# An antibody Fv against the active-site face of thioredoxin

The target is a thioredoxin from Thermodesulfobacteriota, one of a family of small proteins that reduce disulfides through a Cys-Gly-Pro-Cys motif. The binding site covers that motif, the helix running out of it and the neighbouring loops.

Target sequence: MLRSGSTATVVELDDRKFDQVVGHSSLPVLVDFYSPTCGPCRMMAPVIENLARAYAGRAVIAKLDTSRHQMTAARFQIRGVPTLLFFKNNKLVDQVVGAVPQPEIEQRLNVLLS

Starting Fv: VH: QVQLQESGPGLVKPSETLSLTCTVSGGSVTSRNVFWGWIRQPPGKGLEWIGSILNGEIKAYNPSLKSRVTISVDTSKNQFSLKMNSMTAADTAVYYCARSRDRYYGPGGEYDGVFFDYWGQGTLVTVSS VL: QSALTQPPSVSGAPGQRVAISCTGSSANIGAENPVHWYQQLPRTAPKLLIYGNNKRPSGVPDRFSGSQSGTSASLVITGLQPEDEADYFCQSEGGKRFILVFGTGTKVTVL

Numbering is sequential along each chain and follows no antibody scheme. Binder residues carry VH or VL, and residues without a prefix belong to the target. All structures and changes in binding are computed, and none has been checked by measurement.

In the starting model, VH Phe35, VH Leu54, VH Ile58 and VL Phe98 gather around a nonpolar patch formed by Pro40 and Met43. VH Tyr111 lies against Thr37 and Cys38, while VL meets the charged helix residues Arg42 and Glu49. Each variant is built on the best design so far, called the template, and is compared with it.

## CDR-L3 and the active-site helix

The predicted effect of VL Arg97Tyr on binding, judged against the starting template, is an improvement. The arginine forms a salt bridge with Glu49. The tyrosine keeps that partner through a hydrogen bond and also rests against Ala45, Pro46 and Glu49, while VL Lys96 takes up a salt bridge with the glutamate. The likely benefit is that a ring covers nonpolar helix surface without leaving the acid unpaired. Farther away, VH Arg32 leaves Glu104 and Arg108 for the Val97 backbone, and VH Asn55 loses contact with Pro101. The mutation is carried forward.

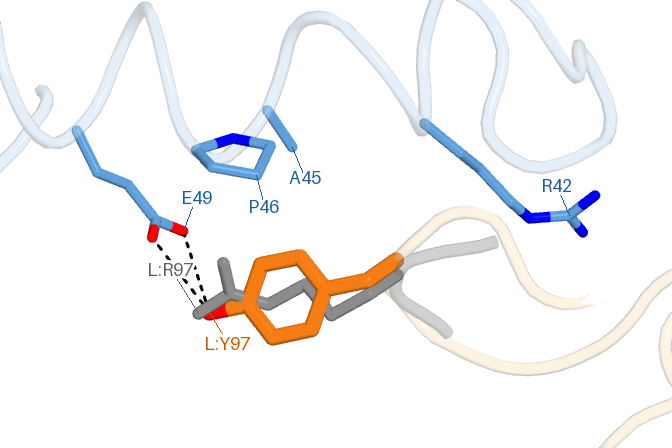
VL Arg97Tyr with Arg42, Ala45, Pro46 and Glu49, showing the old side chain in gray, the new one in orange and target residues in blue. The close-ups each come from a single predicted structure, whose polar contacts are dashed; the text follows the consensus of the predictions, so the two can differ.

Should VL Tyr97Ser be made, recognition of the target is expected to deteriorate. Serine only grazes Arg42 and gives up the contacts with Ala45, Pro46 and Glu49. The VL Lys96 salt bridge and the hydrogen bond from the VL Gly95 backbone to Arg42 also disappear. A hydroxyl apparently does little here without the reach and surface of the ring. The template keeps VL Tyr97.

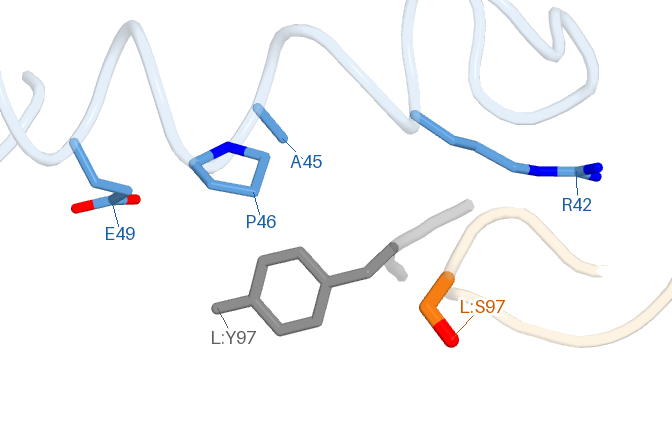
VL Tyr97Ser with target residues Arg42, Ala45, Pro46 and Glu49.

## The loops around Met43

After VH Ile58Leu, the modelled binder holds the target more tightly than the template does. In CDR-H2, the isoleucine touches Met43, Ala99, Val100 and Pro101, whereas the leucine keeps only Ala99 and Val100. The VH Arg32 hydrogen bond to Val97 is lost too, so the contacts do not explain the gain. Moving the branch point away from the backbone may allow a more relaxed fit. VH Leu58 enters the template.

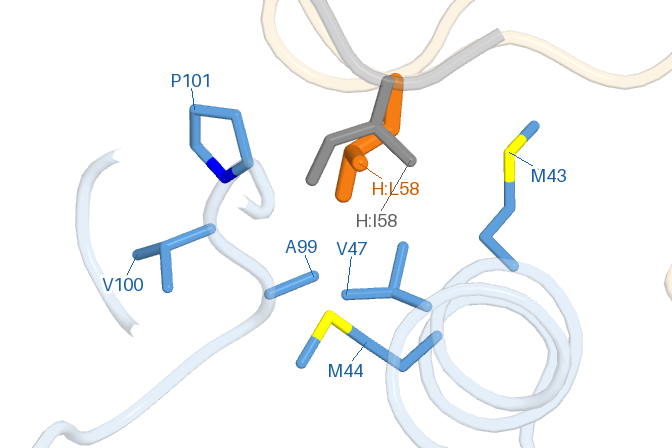
VH Ile58Leu among target residues including Met43, Ala99, Val100 and Pro101.

Carrying VH Val34Tyr, the binder is impaired in predicted binding relative to the template. Neither side chain at this CDR-H1 position has a lasting contact with the target, but VH Ala60 loses its contact with Met43. The effect is probably indirect, with the larger ring disturbing how the VH loops sit together. The valine stays.

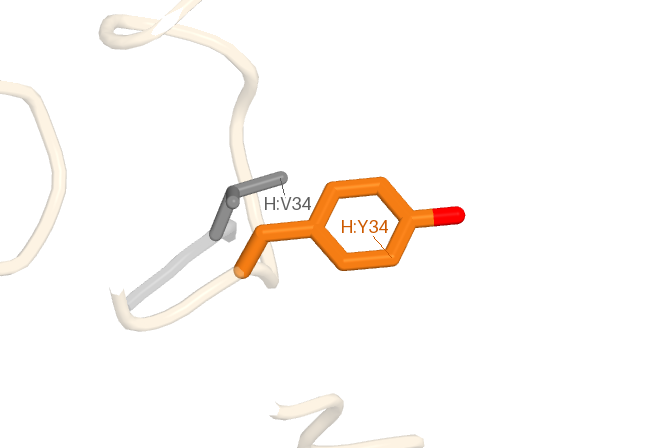
VH Val34Tyr, with no target residue near enough to be drawn.

VH Leu58Asp/VL Phe98Arg, compared with the template, is predicted to reduce affinity sharply. In the template, the leucine lies against Ala99 and Val100, and the CDR-L3 phenylalanine covers Gly39, Arg42 and Met43. The variant cannot be placed reliably on the target, so its contacts are unknown. Burying charges on this largely nonpolar surface would be costly, and the new arginine might also repel Arg42, but the loss cannot be assigned to either mutation alone. Neither is kept.

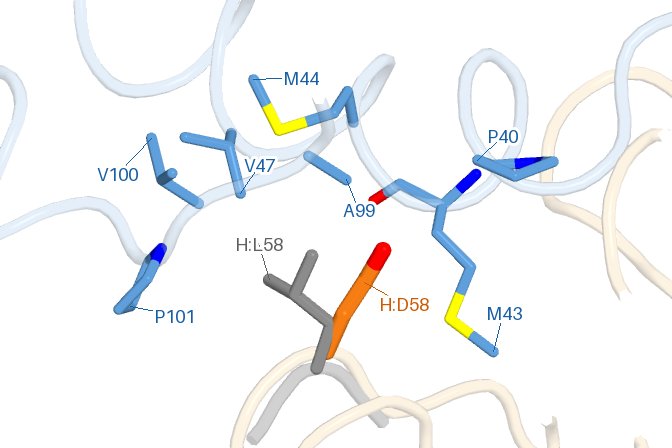
VH Leu58Asp laid onto the template's pose, with target residues including Met43, Ala99, Val100 and Pro101.

VH Leu54Ile/VH Ala60Thr is expected to lower affinity for the target by a large margin. Both original CDR-H2 residues touch Met43, and the leucine also meets Pro40. Here too the model gives no trustworthy arrangement of the complex. Although the mutations look mild, each introduces a branch next to the backbone, for which a close fit around Met43 may leave no room. Their separate effects are unknown, and the template is unchanged.

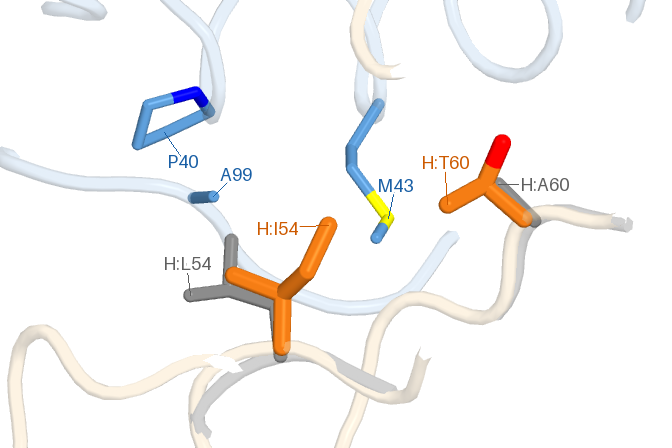
VH Leu54Ile/VH Ala60Thr laid onto the template's pose, with target residues Pro40, Met43 and Ala99.

## CDR-H3 and the VL loops near the active site

The computed effect of VH Pro107Arg on binding, judged against the template, is neutral. The CDR-H3 proline sits against Ile78 and Arg79. The arginine instead reaches Ala73 and forms a hydrogen bond with the Ile78 backbone. One set of peripheral contacts seems to replace another of similar worth, and the proline is retained.

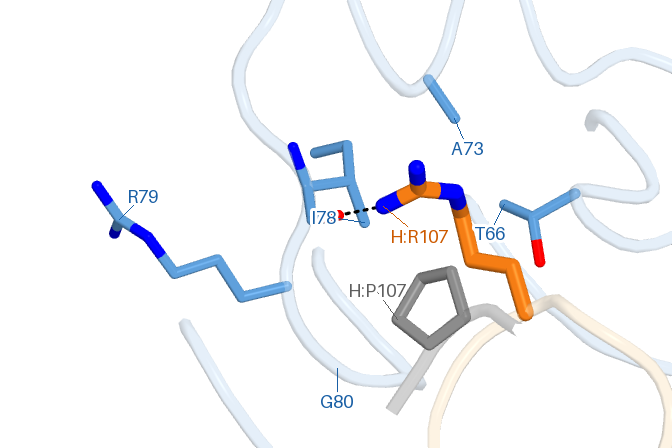
VH Pro107Arg with target residues Thr66, Ala73, Ile78, Arg79 and Gly80.

Should VH Tyr104Glu/VL Glu93Phe be made, recognition of the target is predicted to improve. In CDR-H3, the tyrosine touches Val81 in the template, and the glutamate replacing it finds no steady partner. In CDR-L3, a salt bridge with Arg42 gives way to a phenyl ring lying against that arginine.

Nearby, VH Tyr111 gains a backbone hydrogen bond to Thr37 and a contact with Val81, and VL Pro34 settles against Thr37. VL Lys96 is no longer close to the like charge of Lys63, and VH Asp102 loses its hydrogen bond to the Gly39 backbone. Closer seating around Thr37 may outweigh the lost polar contacts, though neither mutation can be credited alone. Both are carried forward.

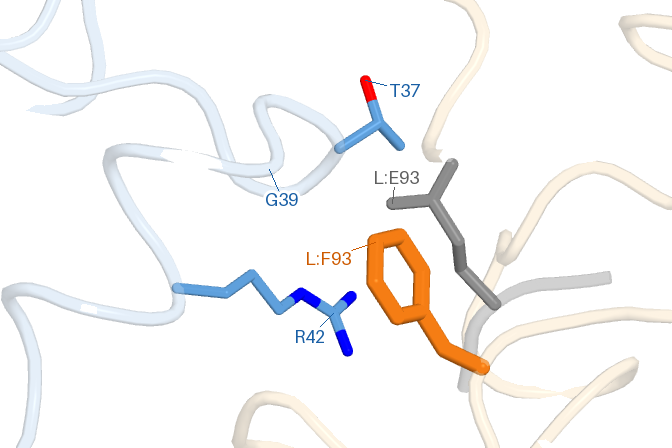
VL Glu93Phe with target residues Thr37, Gly39 and Arg42.

After VL Phe93Gln, the binder is expected to hold the target about as tightly as the template does. Glutamine still lies against Arg42 and adds a hydrogen bond to the Thr37 backbone. In exchange, Thr37 loses its hydrogen bond with the VH Tyr111 backbone and its contact with VL Pro34. An aromatic ring therefore seems dispensable here, since a neutral amide does about as well. The template keeps the phenylalanine.

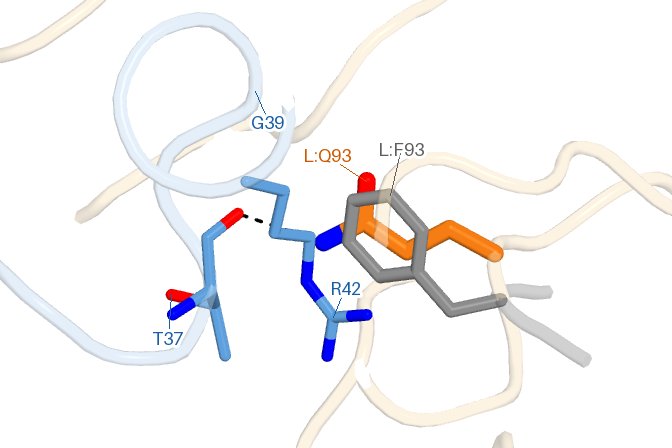
VL Phe93Gln with target residues Thr37, Gly39 and Arg42.

Carrying VH Asp102Leu, the binder is essentially unchanged in computed binding. The CDR-H3 aspartate only brushes Gly39 and Pro40, while leucine makes fuller contact with Pro40. That proline is already flanked by VH Phe35 and VH Leu54, so further nonpolar cover may add little. The mutation is not kept.

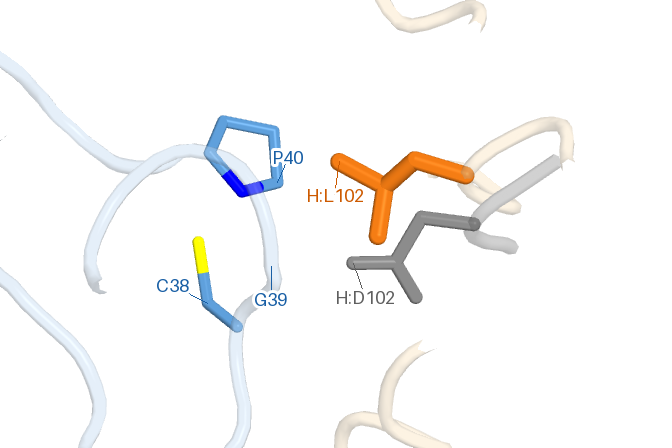
VH Asp102Leu with target residues Cys38, Gly39 and Pro40.

VL Glu32Asp, compared with the template, is predicted to preserve affinity. The CDR-L1 glutamate forms a salt bridge with Arg68, which the shorter aspartate gives up for a glancing contact with Thr37. The ion pair appears to be worth little, as is common where water competes for both charges. The glutamate remains.

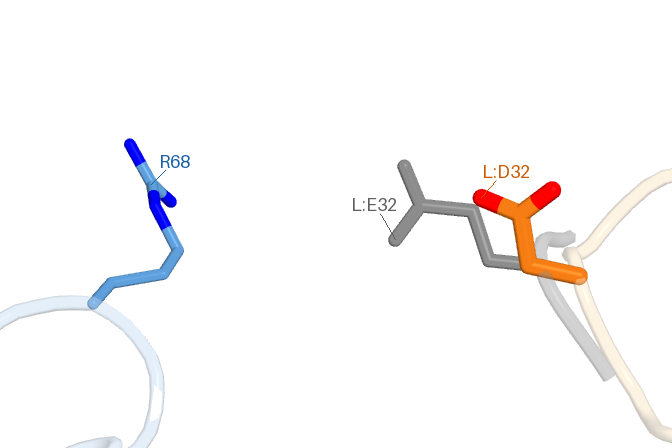
VL Glu32Asp with target residue Arg68.

## The VH loops from Val100 across to Thr37

VH Leu58Gln is expected to lower affinity for the target. Glutamine touches Ala99 and Val100 just as leucine does, although VH Glu57 loses contact with Pro101 and VH Asp102 regains its hydrogen bond to Gly39. With the same direct partners, polarity is the likely cause: the amide would shed water without gaining a hydrogen bond to the target. VH Leu58 stays.

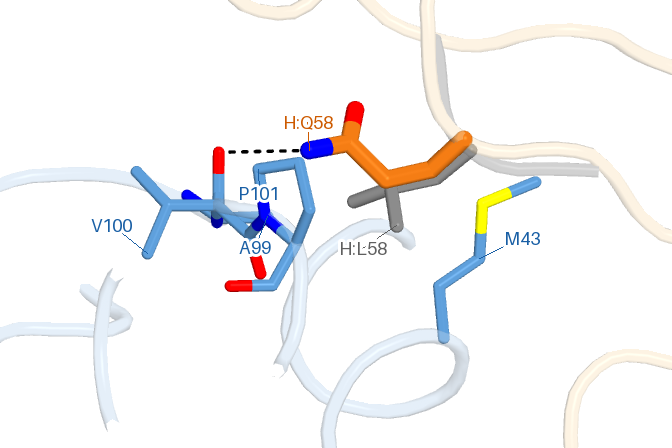
VH Leu58Gln with target residues Met43, Ala99, Val100 and Pro101.

The modelled effect of VH Arg32Glu on binding, judged against the template, is neutral. In the current template this CDR-H1 arginine again donates a hydrogen bond to the Val97 backbone, and glutamate makes no persistent contact. That bond comes and goes between models, which fits a loosely held residue that contributes little. The arginine is retained.

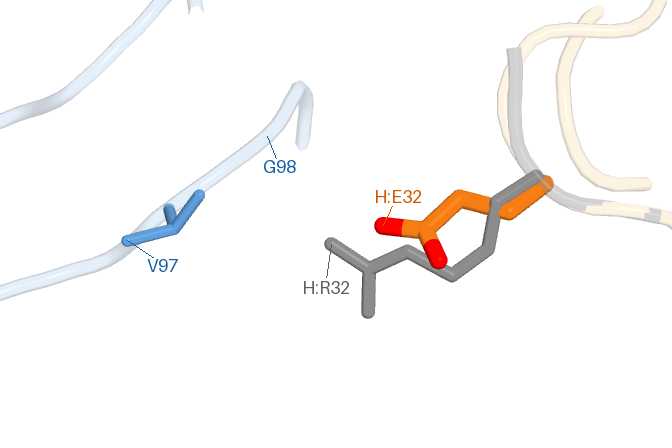
VH Arg32Glu with target residues Val97 and Gly98.

Should VH Asp112Trp be made, recognition of the target is predicted to continue much as before. The CDR-H3 aspartate has no stable target contact, and the tryptophan merely skims Thr37, while VH Tyr111 loses touch with Ser35. The large ring probably finds too little target surface to bury. The template is unchanged.

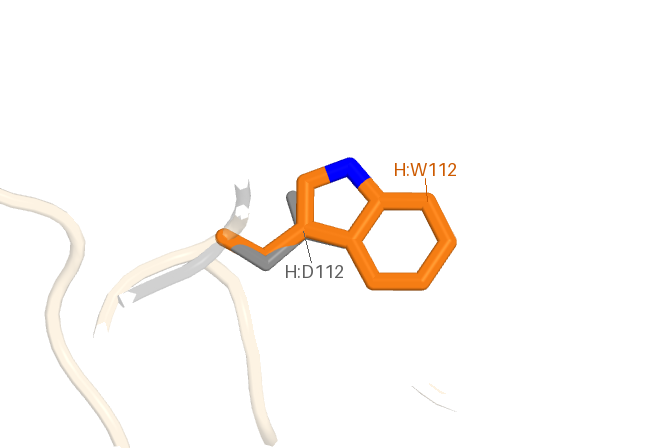
VH Asp112Trp, with no target residue near enough to be drawn.

## The interface as a whole

The best design is VH Ile58Leu/VH Tyr104Glu/VL Glu93Phe/VL Arg97Tyr. Its predicted binding is far better than that of the starting Fv, and its interface is modelled with confidence.

Final Fv: VH: QVQLQESGPGLVKPSETLSLTCTVSGGSVTSRNVFWGWIRQPPGKGLEWIGSILNGELKAYNPSLKSRVTISVDTSKNQFSLKMNSMTAADTAVYYCARSRDREYGPGGEYDGVFFDYWGQGTLVTVSS VL: QSALTQPPSVSGAPGQRVAISCTGSSANIGAENPVHWYQQLPRTAPKLLIYGNNKRPSGVPDRFSGSQSGTSASLVITGLQPEDEADYFCQSFGGKYFILVFGTGTKVTVL

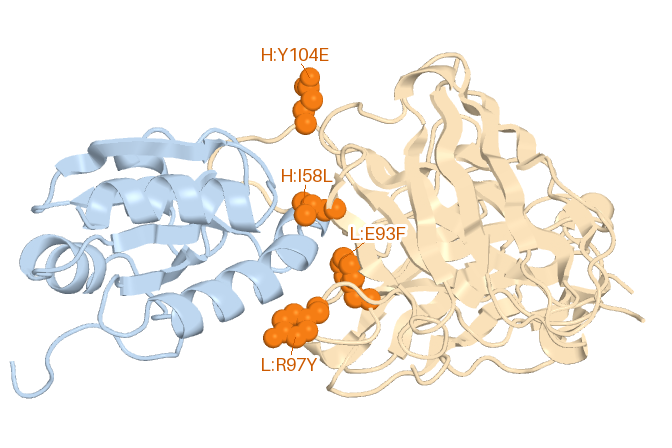
The whole final complex, with the target in pale blue, the binder in pale orange and the side chains that differ from the start as orange spheres.

Along the helix, the predictions favor tyrosine at VL 97, where it covers Ala45 and Pro46 and reaches Glu49 with a hydrogen bond. Beside Arg42, phenylalanine and glutamine serve about equally at VL 93, although the gain over glutamate is seen only together with VH Tyr104Glu.

At the centre, they favor closely fitted nonpolar side chains. Leucine is the best residue tried at VH 58, against Ala99 and Val100. VH Phe35, VH Leu54 and VL Phe98 enclose the Pro40 and Met43 patch, and VH Tyr111 covers Thr37 and Cys38, though none of these is mutated on its own.

The predictions argue against shrinking VL 97 to serine, making VH 58 polar or placing a bulky ring at VH 34. They weigh most heavily against the paired charges at VH 58 and VL 98 and the paired β-branched residues at VH 54 and VH 60. The mutations tried at VH 32, VH 102, VH 107, VH 112 and VL 32 make little predicted difference, which suggests that fit on the nonpolar patch and the helix matters more than extra contacts around them.